# Redesigning a minibinder against SNF8

The target is vacuolar-sorting protein SNF8 from *Caulochytrium protostelioides*.

Target sequence: MPPRRAGIAGLQQRAKDRQEFQKAGAALAQQQLTQLTENLALFRSELDAFARTHRKAILRDPALRASLSDMCASLGIDPLASQKGFFSEWLGVGDFYYELGVQLLELCLVTRDRNGGIIDLTDVVAWINKQRAIPTPVTVADVIQAVKTLAPLGGGLSVITLGSRQLLQSVPRELNTDDQALLTFMADGMVRGVTVEEVVRNFRWSENRAQVCLDHLIGDGILWLDLQSSRPSYWAAMYSLTG

Starting binder: MDFREEKERAIRKVREKLRRIENSDLSPEQKRIIREEGRIAFENIDVRSLIYYLRELRDLDDDDDDRRERRELFREFLRALREYRRRFEELLDR

Structure prediction before any mutation:
Amino acid sequence: MPPRRAGIAGLQQRAKDRQEFQKAGAALAQQQLTQLTENLALFRSELDAFARTHRKAILRDPALRASLSDMCASLGIDPLASQKGFFSEWLGVGDFYYELGVQLLELCLVTRDRNGGIIDLTDVVAWINKQRAIPTPVTVADVIQAVKTLAPLGGGLSVITLGSRQLLQSVPRELNTDDQALLTFMADGMVRGVTVEEVVRNFRWSENRAQVCLDHLIGDGILWLDLQSSRPSYWAAMYSLTG
Amino acid sequence: MDFREEKERAIRKVREKLRRIENSDLSPEQKRIIREEGRIAFENIDVRSLIYYLRELRDLDDDDDDRRERRELFREFLRALREYRRRFEELLDR
């Protein structure tokens, strides 16, 4: 910018320059806004063509499904909310994870009395894939993503870790340290049934502490009692969907 | 000149123009109008980038021979879409 002119002539020139700049800027902004409207219409047209051509290929690729869902979540786009617009509606990714989430809830509801609301994720995936007649199997990552997608809806699903296993939890509960230790032992040791004596030996707990823990897990429906042998044994059904 | 170079040049031109306007003795209202023009220019660049990747994806056949290229182009499209959403939201928060 050149130095300001002195006196009245300088002030008049600066005022004129500002008016011309403002007029040109407003006209250019209007022109660009018109261009933007046209480009958004073209973008929408290209999205429709893309969805017709590549939707199946995208949904068949688990890595692309996961990437798309992670991006939607990081941008605050809810795949389940049709009012959010162009991503979840035209790609069907929200529908995919919504339908998966409904299947997870149905599985949890049907099996809750048997396992206390906890199921191994591997068994969940195996069950889902047996039920779906689609060419592309659902993965553990898809199940985790479906749980995340449903969380804002208050679906009550979460993924927890016990030892080396990931489990789908559908009943809100607090598992204390003793509960977690016992369930981890049964998961990692492939030991689905234990007696009170085995719990006492393995953890060096008092018999009363072991019995309180086992009774607590029985009351929650996580364990069940087998009285067919001479010693009562306690079993976890959460590891049994696939055998 | 490829698409990526043209996009980056367009972004630099808009940024340079906005930098010049902020250092001028234009009124606050005049500067606000030019910032809005810049926002619209950035949005046009972003939308053109999205259209470019969608057209590249449309030109691929829907078969397994193009699976790797489809994955790469789709990742580039998603990156461009994330940048569009991030830039738009940042401009609105001011």
């Amino acid at each position: 910018m050149p130095p300001r002119r002195a006196g009245i002539a300088g002030l008049q020139q600066r005022a004129k320059d500002r008016q011309e700049f403002q007029k040109a800027g407003a006209a250019l902004a209007q022109q660009q806004l018109t261009q933007l409207t046209e480009n958004l219409a073209l973008f929408r047209s290209e999205l429709d063509a893309f969805a017709r051509t590549h939707r199946k290929a995208i949904l068949r690729d688990p890595a692309l499904r996961a990437s798309l869902s992670d991006m939607c979540a990081s941008l605050g786009i809810d795949p389940l909310a049709s009012q959010k617009g162009f991503f979840s509606e035209w790609l069907g990714v929200g529908d995919f994870y919504y339908e998966l989430g409904v299947q997870l809830l149905e599985l949890c509801l049907v099996t809750r009395d048997r396992n206390g609301g906890i199921i191994d994720l591997t068994d969940v995936v195996a069950w889902i894939n047996k039920q779906r007649a689609i060419p592309t199997p659902v993965t553990v990552a898809d199940v985790i993503q479906a749980v995340k997608t449903l969380a804002p809806l208050g679906g009550g699903l979460s993924v927890i870790t016990l030892g080396s296993r990931q489990l789908l939890q559908s009943v809100p509960r607090e598992l204390n340290t003793d509960d977690q230790a016992l369930l981890t032992f049964m998961a990692d040791g492939m030991v689905r049934g234990v007696t009170v004596e085995e719990v006492v030996r393995n953890f060096r707990w008092s018999e009363n502490r072991a019995q309180v823990c086992l009774d607590h897990l029985i009351g929650d429906g996580i364990l069940w009692l087998d009285l067919q042998s001479s010693r009562p044994s306690y079993w976890a059904a959460m590891y049994s969907l696939t055998g | 000149m490829d698409f990526r170079e043209e996009k980056e040049r367009a972004i630099r031109k808009v940024r340079e123009k906005l930098r010049r306007i902020e250092n001028s003795d234009l009124s606050p209202e005049q500067k606000r109008i030019i910032r809005e023009e810049g926002r619209i220019a950035f949005e046009n660049i972003d939308v053109r980038s999205l259209i470019y990747y969608l057209r590249e994806l449309r030109d691929l056949d829907d078969d397994d021979d193009d699976r790797r290229e489809r994955r790469e182009l789709f990742r580039e499209f998603l990156r461009a879409l994330r940048e569009y959403r991030r830039r738009f939201e940042e401009l609105l928060d001011r």

However plausible they look, all structures and binding effects here are computed, not measured.

## Trial 1: I21V, I40L, R58I

In the starting binder, our first baseline, Ile21 in helix 1 rests on target Phe21. In helix 2, Ile40 lies against target Gln32, Leu33 and Leu36, and Arg58 forms a salt bridge with target Glu46. With these swaps, predicted binding goes down sharply.

The variant has no reliable pose. Isoleucine cannot keep the salt bridge, a plausible cost, but the three swaps cannot be separated.

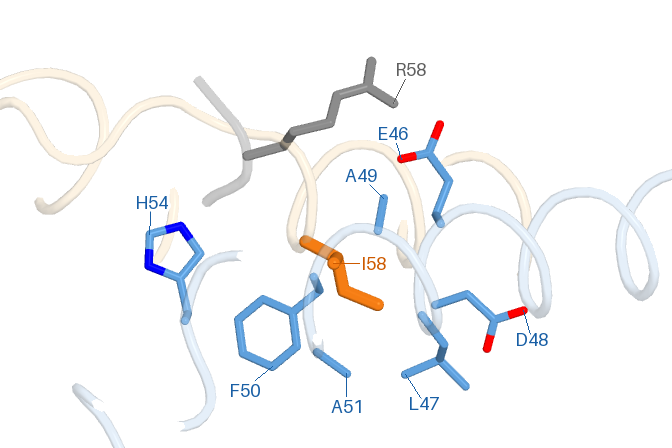
R58I overlaid on the earlier pose near target Glu46 and Phe50, with the old side chain gray, the new one orange and target residues blue. Only one of the repeated predictions is pictured each time, with dashes for its possible hydrogen bonds; the description keeps to bonds found in a majority of the models.

## Trial 2: Q30E, E37V, R67L

Binder Gln30 hydrogen-bonds to the backbone of target Arg18 and touches Arg18 and Gln22. Further along helix 2, Glu37 covers target Leu28 and Ala29, while Arg67 in helix 3 makes no lasting contact. Engineered into the baseline, these swaps are predicted to loosen binding greatly.

No trustworthy complex emerges, and the old contacts do not single out a cause.

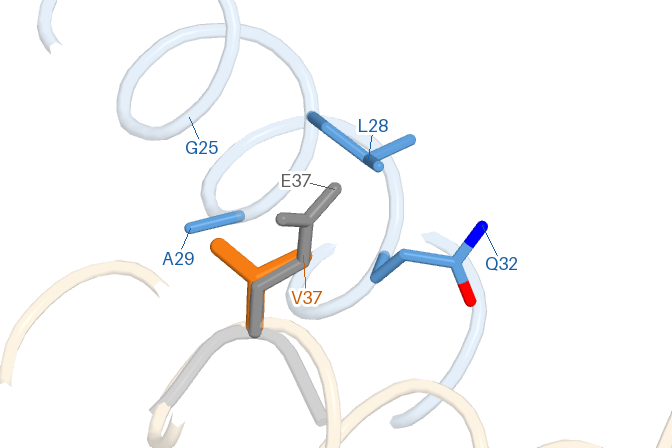
E37V beside target Leu28, Ala29 and Gln32.

## Trial 3: Q30E, R58I

These swaps sit toward opposite ends of helix 2, where Gln30 meets target Arg18 and Arg58 pairs with target Glu46. Relative to the baseline, they seem to strongly disfavor the modelled complex.

The placement is again uncertain. Removing a positive charge opposite Glu46 could be responsible, though neither swap is tested alone.

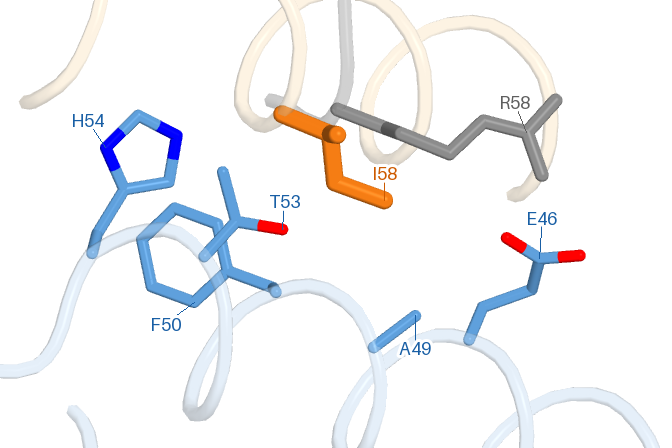
R58I near target Glu46, Ala49 and Phe50.

## Trial 4: D61Q, F74L

Binder Asp61 is a loop residue with no regular partner on the target. Phe74, in helix 3, lies against target Phe50 and Leu64. When the two swaps enter the baseline, predicted binding is much weakened.

There is no dependable pose to inspect. Leucine is smaller and not aromatic, so it may fill this hydrophobic patch poorly, although the loop swap could also matter.

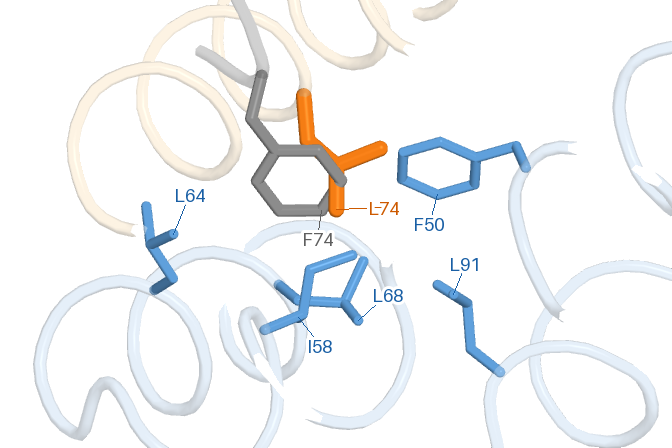
F74L overlaid on the earlier pose, near target Phe50, Leu64 and Leu68.

## Trial 5: L57W, R58H

Near the end of helix 2, Leu57 touches target Phe50 and hydrogen-bonds through its backbone to target His54. Its neighbor Arg58 pairs with target Glu46. The variant's predicted affinity comes out far behind the baseline's.

It finds no convincing orientation. Tryptophan may crowd the site, and histidine, short and mostly neutral, is a poor substitute for arginine in a salt bridge.

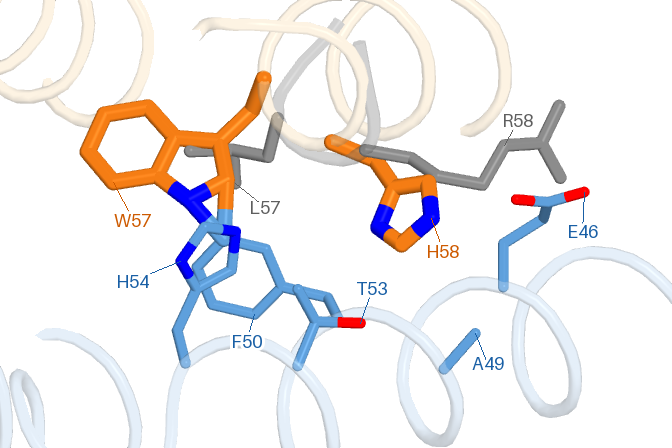
L57W and R58H near target Glu46, Phe50 and His54.

## Trial 6: V47A, R70M

Val47, midway along helix 2, contacts target Asn39, Leu40 and Phe43. Arg70 in helix 3 touches target Ala57. The computed verdict on this pair is a probable, and large, impairment.

No firm pose results. Alanine offers less packing surface and methionine removes a charge, but the contacts do not establish whether either matters here.

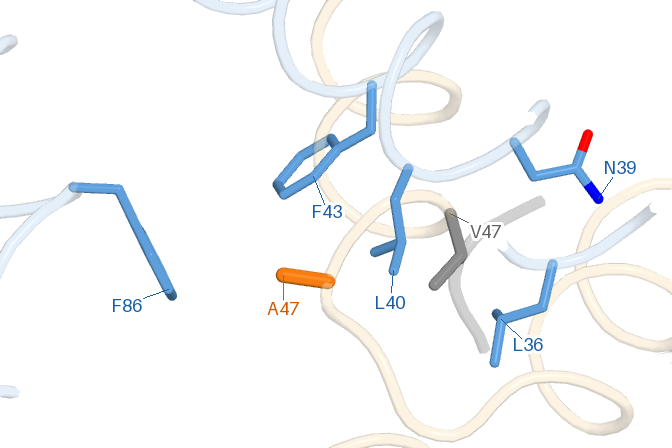
V47A overlaid on the earlier pose, near target Asn39, Leu40 and Phe43.

## Trial 7: L57A, L81F

Binder Leu57 sits on target Phe50, and Leu81 in helix 3 sits on target Met71. With one trimmed and the other enlarged, predicted binding falls steeply.

The complex is too uncertain to read. Tryptophan and alanine at 57 have both appeared in poor variants, which would fit a preference for leucine's size, but the ring at 81 might equally be hard to accommodate.

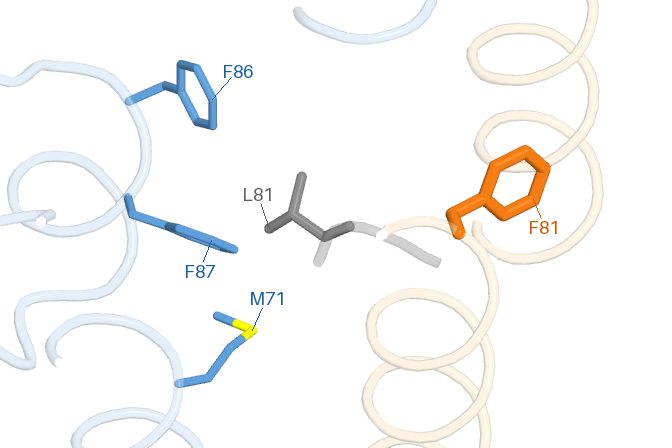
L81F overlaid on the earlier pose, near target Met71, Phe86 and Phe87.

## Trial 8: I34V, E37V

On adjacent turns of helix 2, Ile34 touches target Phe21 and Glu37 touches target Leu28 and Ala29. Built into the baseline, the two valines are predicted to loosen binding severely.

No credible pose is available. Shortening Ile34 may weaken its packing on the ring, and valine is a poorer helix former than glutamate, but both explanations are conjecture.

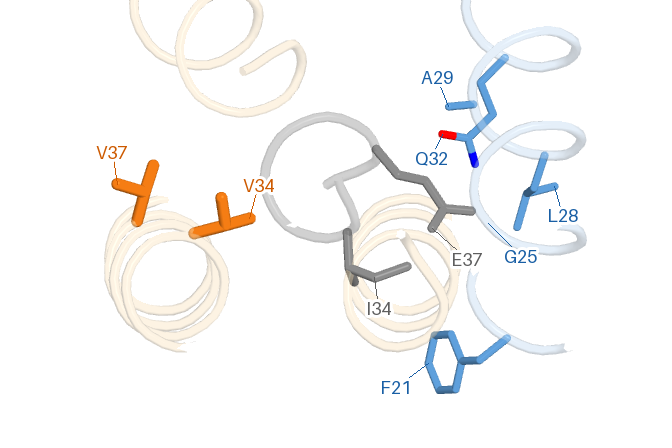
I34V and E37V overlaid on the earlier pose, near target Phe21, Leu28 and Ala29.

## Trial 9: I21V, Q30E, D46Q

Binder Ile21 touches target Phe21, Gln30 bonds to the backbone of target Arg18, and Asp46 in helix 2 has no stable contact. Relative to the baseline, these swaps seem to favor the modelled complex, and all three are carried forward.

Glu30 now forms a salt bridge with target Arg18 and lies against Arg18, Phe21 and Gln22. Neither Val21 nor Gln46 holds onto the target. The charge pair is a tempting explanation, but Q30E also appeared in two poor variants, so its companions probably matter.

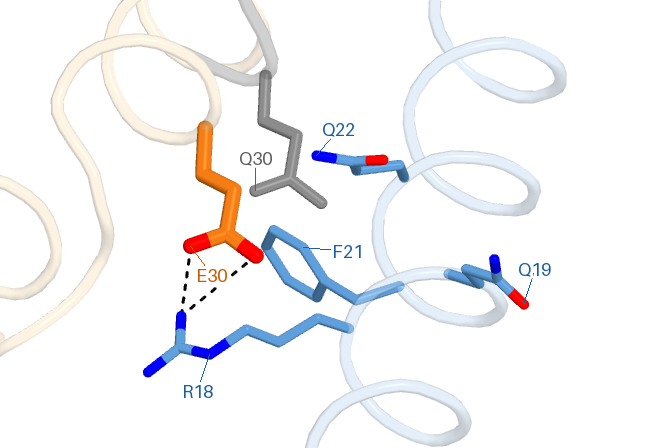
Q30E beside target Arg18, Phe21 and Gln22.

## Trial 10: R20E, R58I

Arg20 in helix 1 makes no consistent target contact, while Arg58 still pairs with target Glu46. When these swaps are introduced into the new baseline, predicted binding is weakened.

Ile58 settles against target Ala49 and Phe50, and Glu20 stays clear. Binder Phe74 gains target Ser67, but Glu30 loses its packing on target Arg18 and Gln22. Every variant replacing Arg58 has fared worse, suggesting that hydrophobic contact does not repay the lost salt bridge, though another swap was always present.

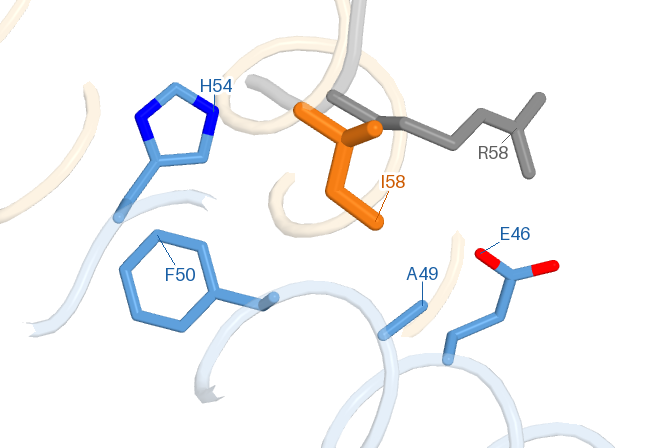
R58I among target Glu46, Ala49 and Phe50.

## Trial 11: Y53L, D62E

Tyr53 in helix 2 does not regularly reach the target, and loop residue Asp62 only grazes target Ala57. The variant's predicted affinity comes out about even, so the baseline stands.

Leu53 also stays out of contact. The longer Glu62 hydrogen-bonds to target His54, while binder Leu57 loses its backbone bond to that residue. The gain and loss may simply cancel.

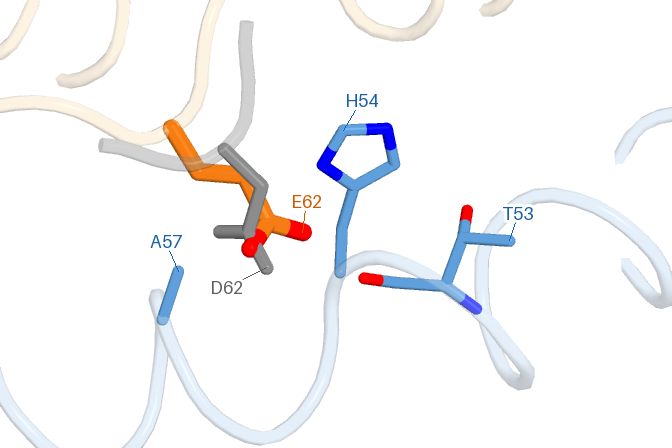
D62E near target Thr53, His54 and Ala57.

## Trial 12: N44A, L81F

Asn44 in helix 2 hydrogen-bonds to target Asn39 and the backbone of Gln32 and Leu36, and rests against Gln35 and Leu36. Binder Leu81 now touches target Met71 and Phe87. The prediction for these swaps is a probable severe impairment.

No reliable pose remains. Alanine cannot make the amide's hydrogen bonds, which likely help position the helix. However, L81F was also in an earlier poor variant and may share the blame.

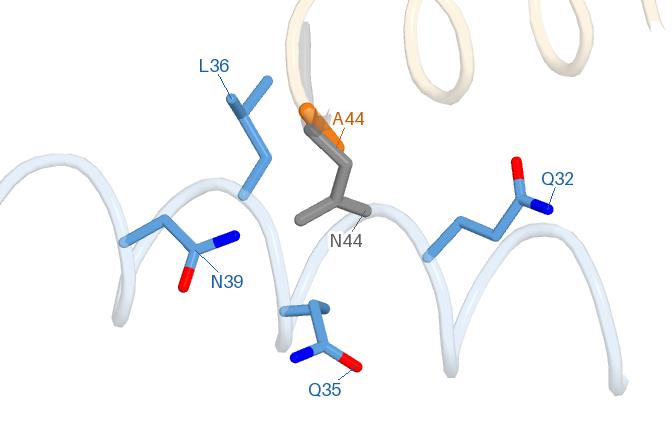
N44A beside target Gln32, Leu36 and Asn39.

## Trial 13: I40L, L81N

Binder Ile40 contacts target Gln32 and Leu33 in this baseline, and Leu81 contacts target Met71 and Phe87. With both swaps, predicted binding goes up, and the variant becomes the baseline.

Leu40 keeps those partners and adds target Ala29, while Asn81 lets go of the target. Binder Asp25 and Leu26 reach target Arg18, and Ala41 reaches target Gln32. Helix 3 sheds contacts with target Ile58, Leu64 and Leu68. The binder may be reseating in favor of helix 2, though I40L's presence in the first trial warns against crediting it alone.

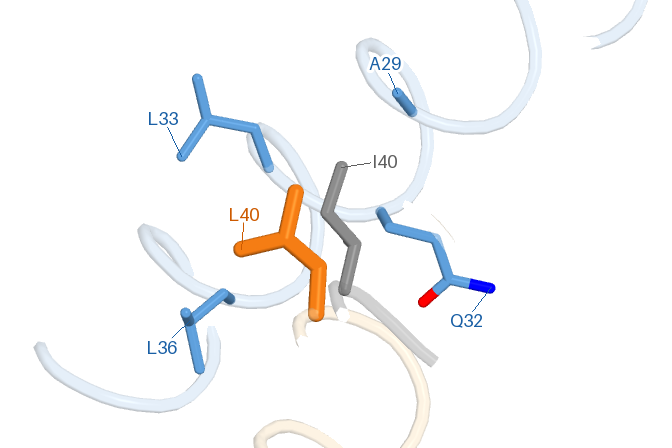
I40L among target Ala29, Gln32 and Leu33.

## Trial 14: L50A, R70M

Leu50 in helix 2 lies against target Phe43, Met71 and Leu75, and binder Arg70 now touches target Phe50. Engineered into the baseline, the pair is predicted to tighten binding, and both swaps are kept.

Ala50 retains target Phe43 and Met71, while Met70 spreads across target Phe50, His54 and Leu64. Binder Glu30 gains target Phe21 and Ile33 gains target Gln22 and Gly25, as Asp25 and Leu26 lose contacts. Flexible, nonpolar methionine plausibly suits its patch, and alanine may allow closer seating. R70M fared badly alongside V47A, so any benefit seems to depend on context.

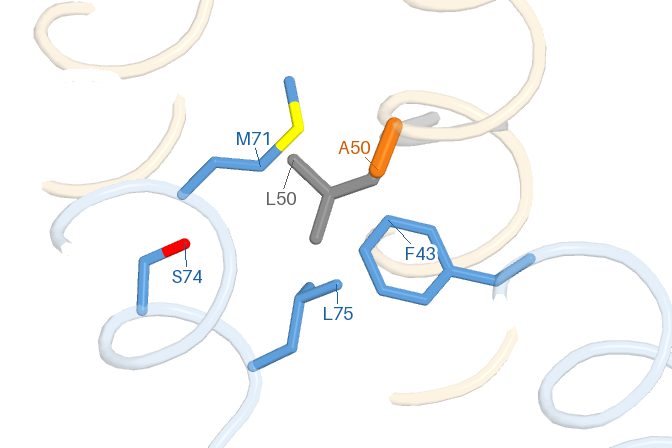
L50A near target Phe43, Met71 and Leu75.

## Trial 15: E37V, V47A

Binder Glu37 lies along target Leu28, Ala29 and Gln32, hydrogen-bonding to the last. Val47 touches target Asn39 and Leu40. Relative to the baseline, the swaps seem to leave the modelled complex about as favorable, and neither is kept.

Val37 retains target Leu28 and Ala29, Ala47 only brushes its neighbors, and binder Ala41 gains a backbone hydrogen bond to target Gln32. Both swaps appeared in much poorer variants of the starting binder, so this later interface may be more forgiving.

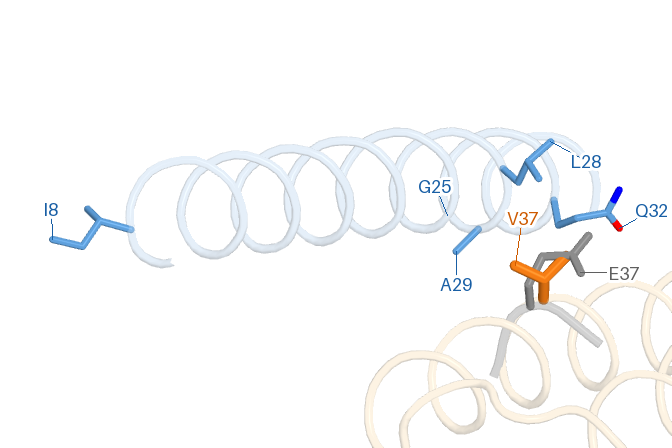
E37V beside target Leu28, Ala29 and Gln32.

## The final design

The best design comes from trial 14 and carries I21V, Q30E, I40L, D46Q, L50A, R70M and L81N. Its interface is confidently modelled, and its predicted binding is far better than the starting binder's.

Final binder: MDFREEKERAIRKVREKLRRVENSDLSPEEKRIIREEGRLAFENIQVRSAIYYLRELRDLDDDDDDRREMRELFREFLRANREYRRRFEELLDR

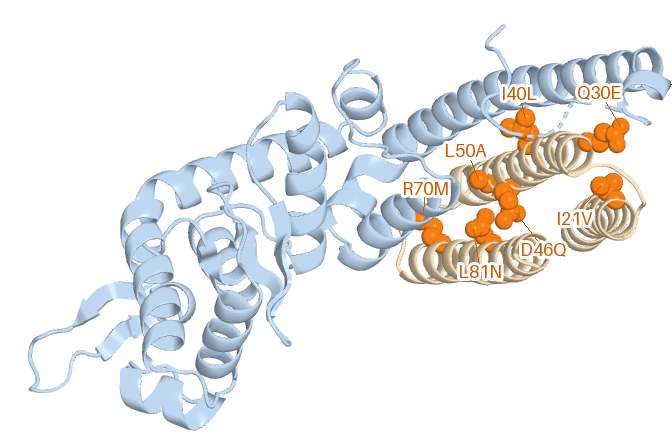
The final complex, with the target pale blue, the binder pale orange and side chains differing from the start as orange spheres.

## What this target wants

The predictions favor a long helix 2 laid along the target from Phe21 to His54. Binder Ile34 covers target Phe21, Leu40 meets target Ala29 and Leu33, and Ile51, Leu54 and Leu57 supply aliphatic packing across target Phe43 and Phe50. A small residue at binder position 50 works with Met70, which joins aromatic Phe74 from helix 3 against target Phe50 and Leu64.

The favored polar anchors are an amide at binder position 44, bonding to target Gln32 and Asn39, and arginines at 55 and 58 facing target Glu46. Glutamate is accepted at 30, although its salt bridge is absent from the final model.

The predictions argue against replacing Arg58 or Asn44, resizing Leu57, shrinking Ile34 or Phe74, and putting phenylalanine at 81, where asparagine is tolerated. Because swaps always came in groups, and several fared differently in different company, these preferences are best treated as leads to test singly.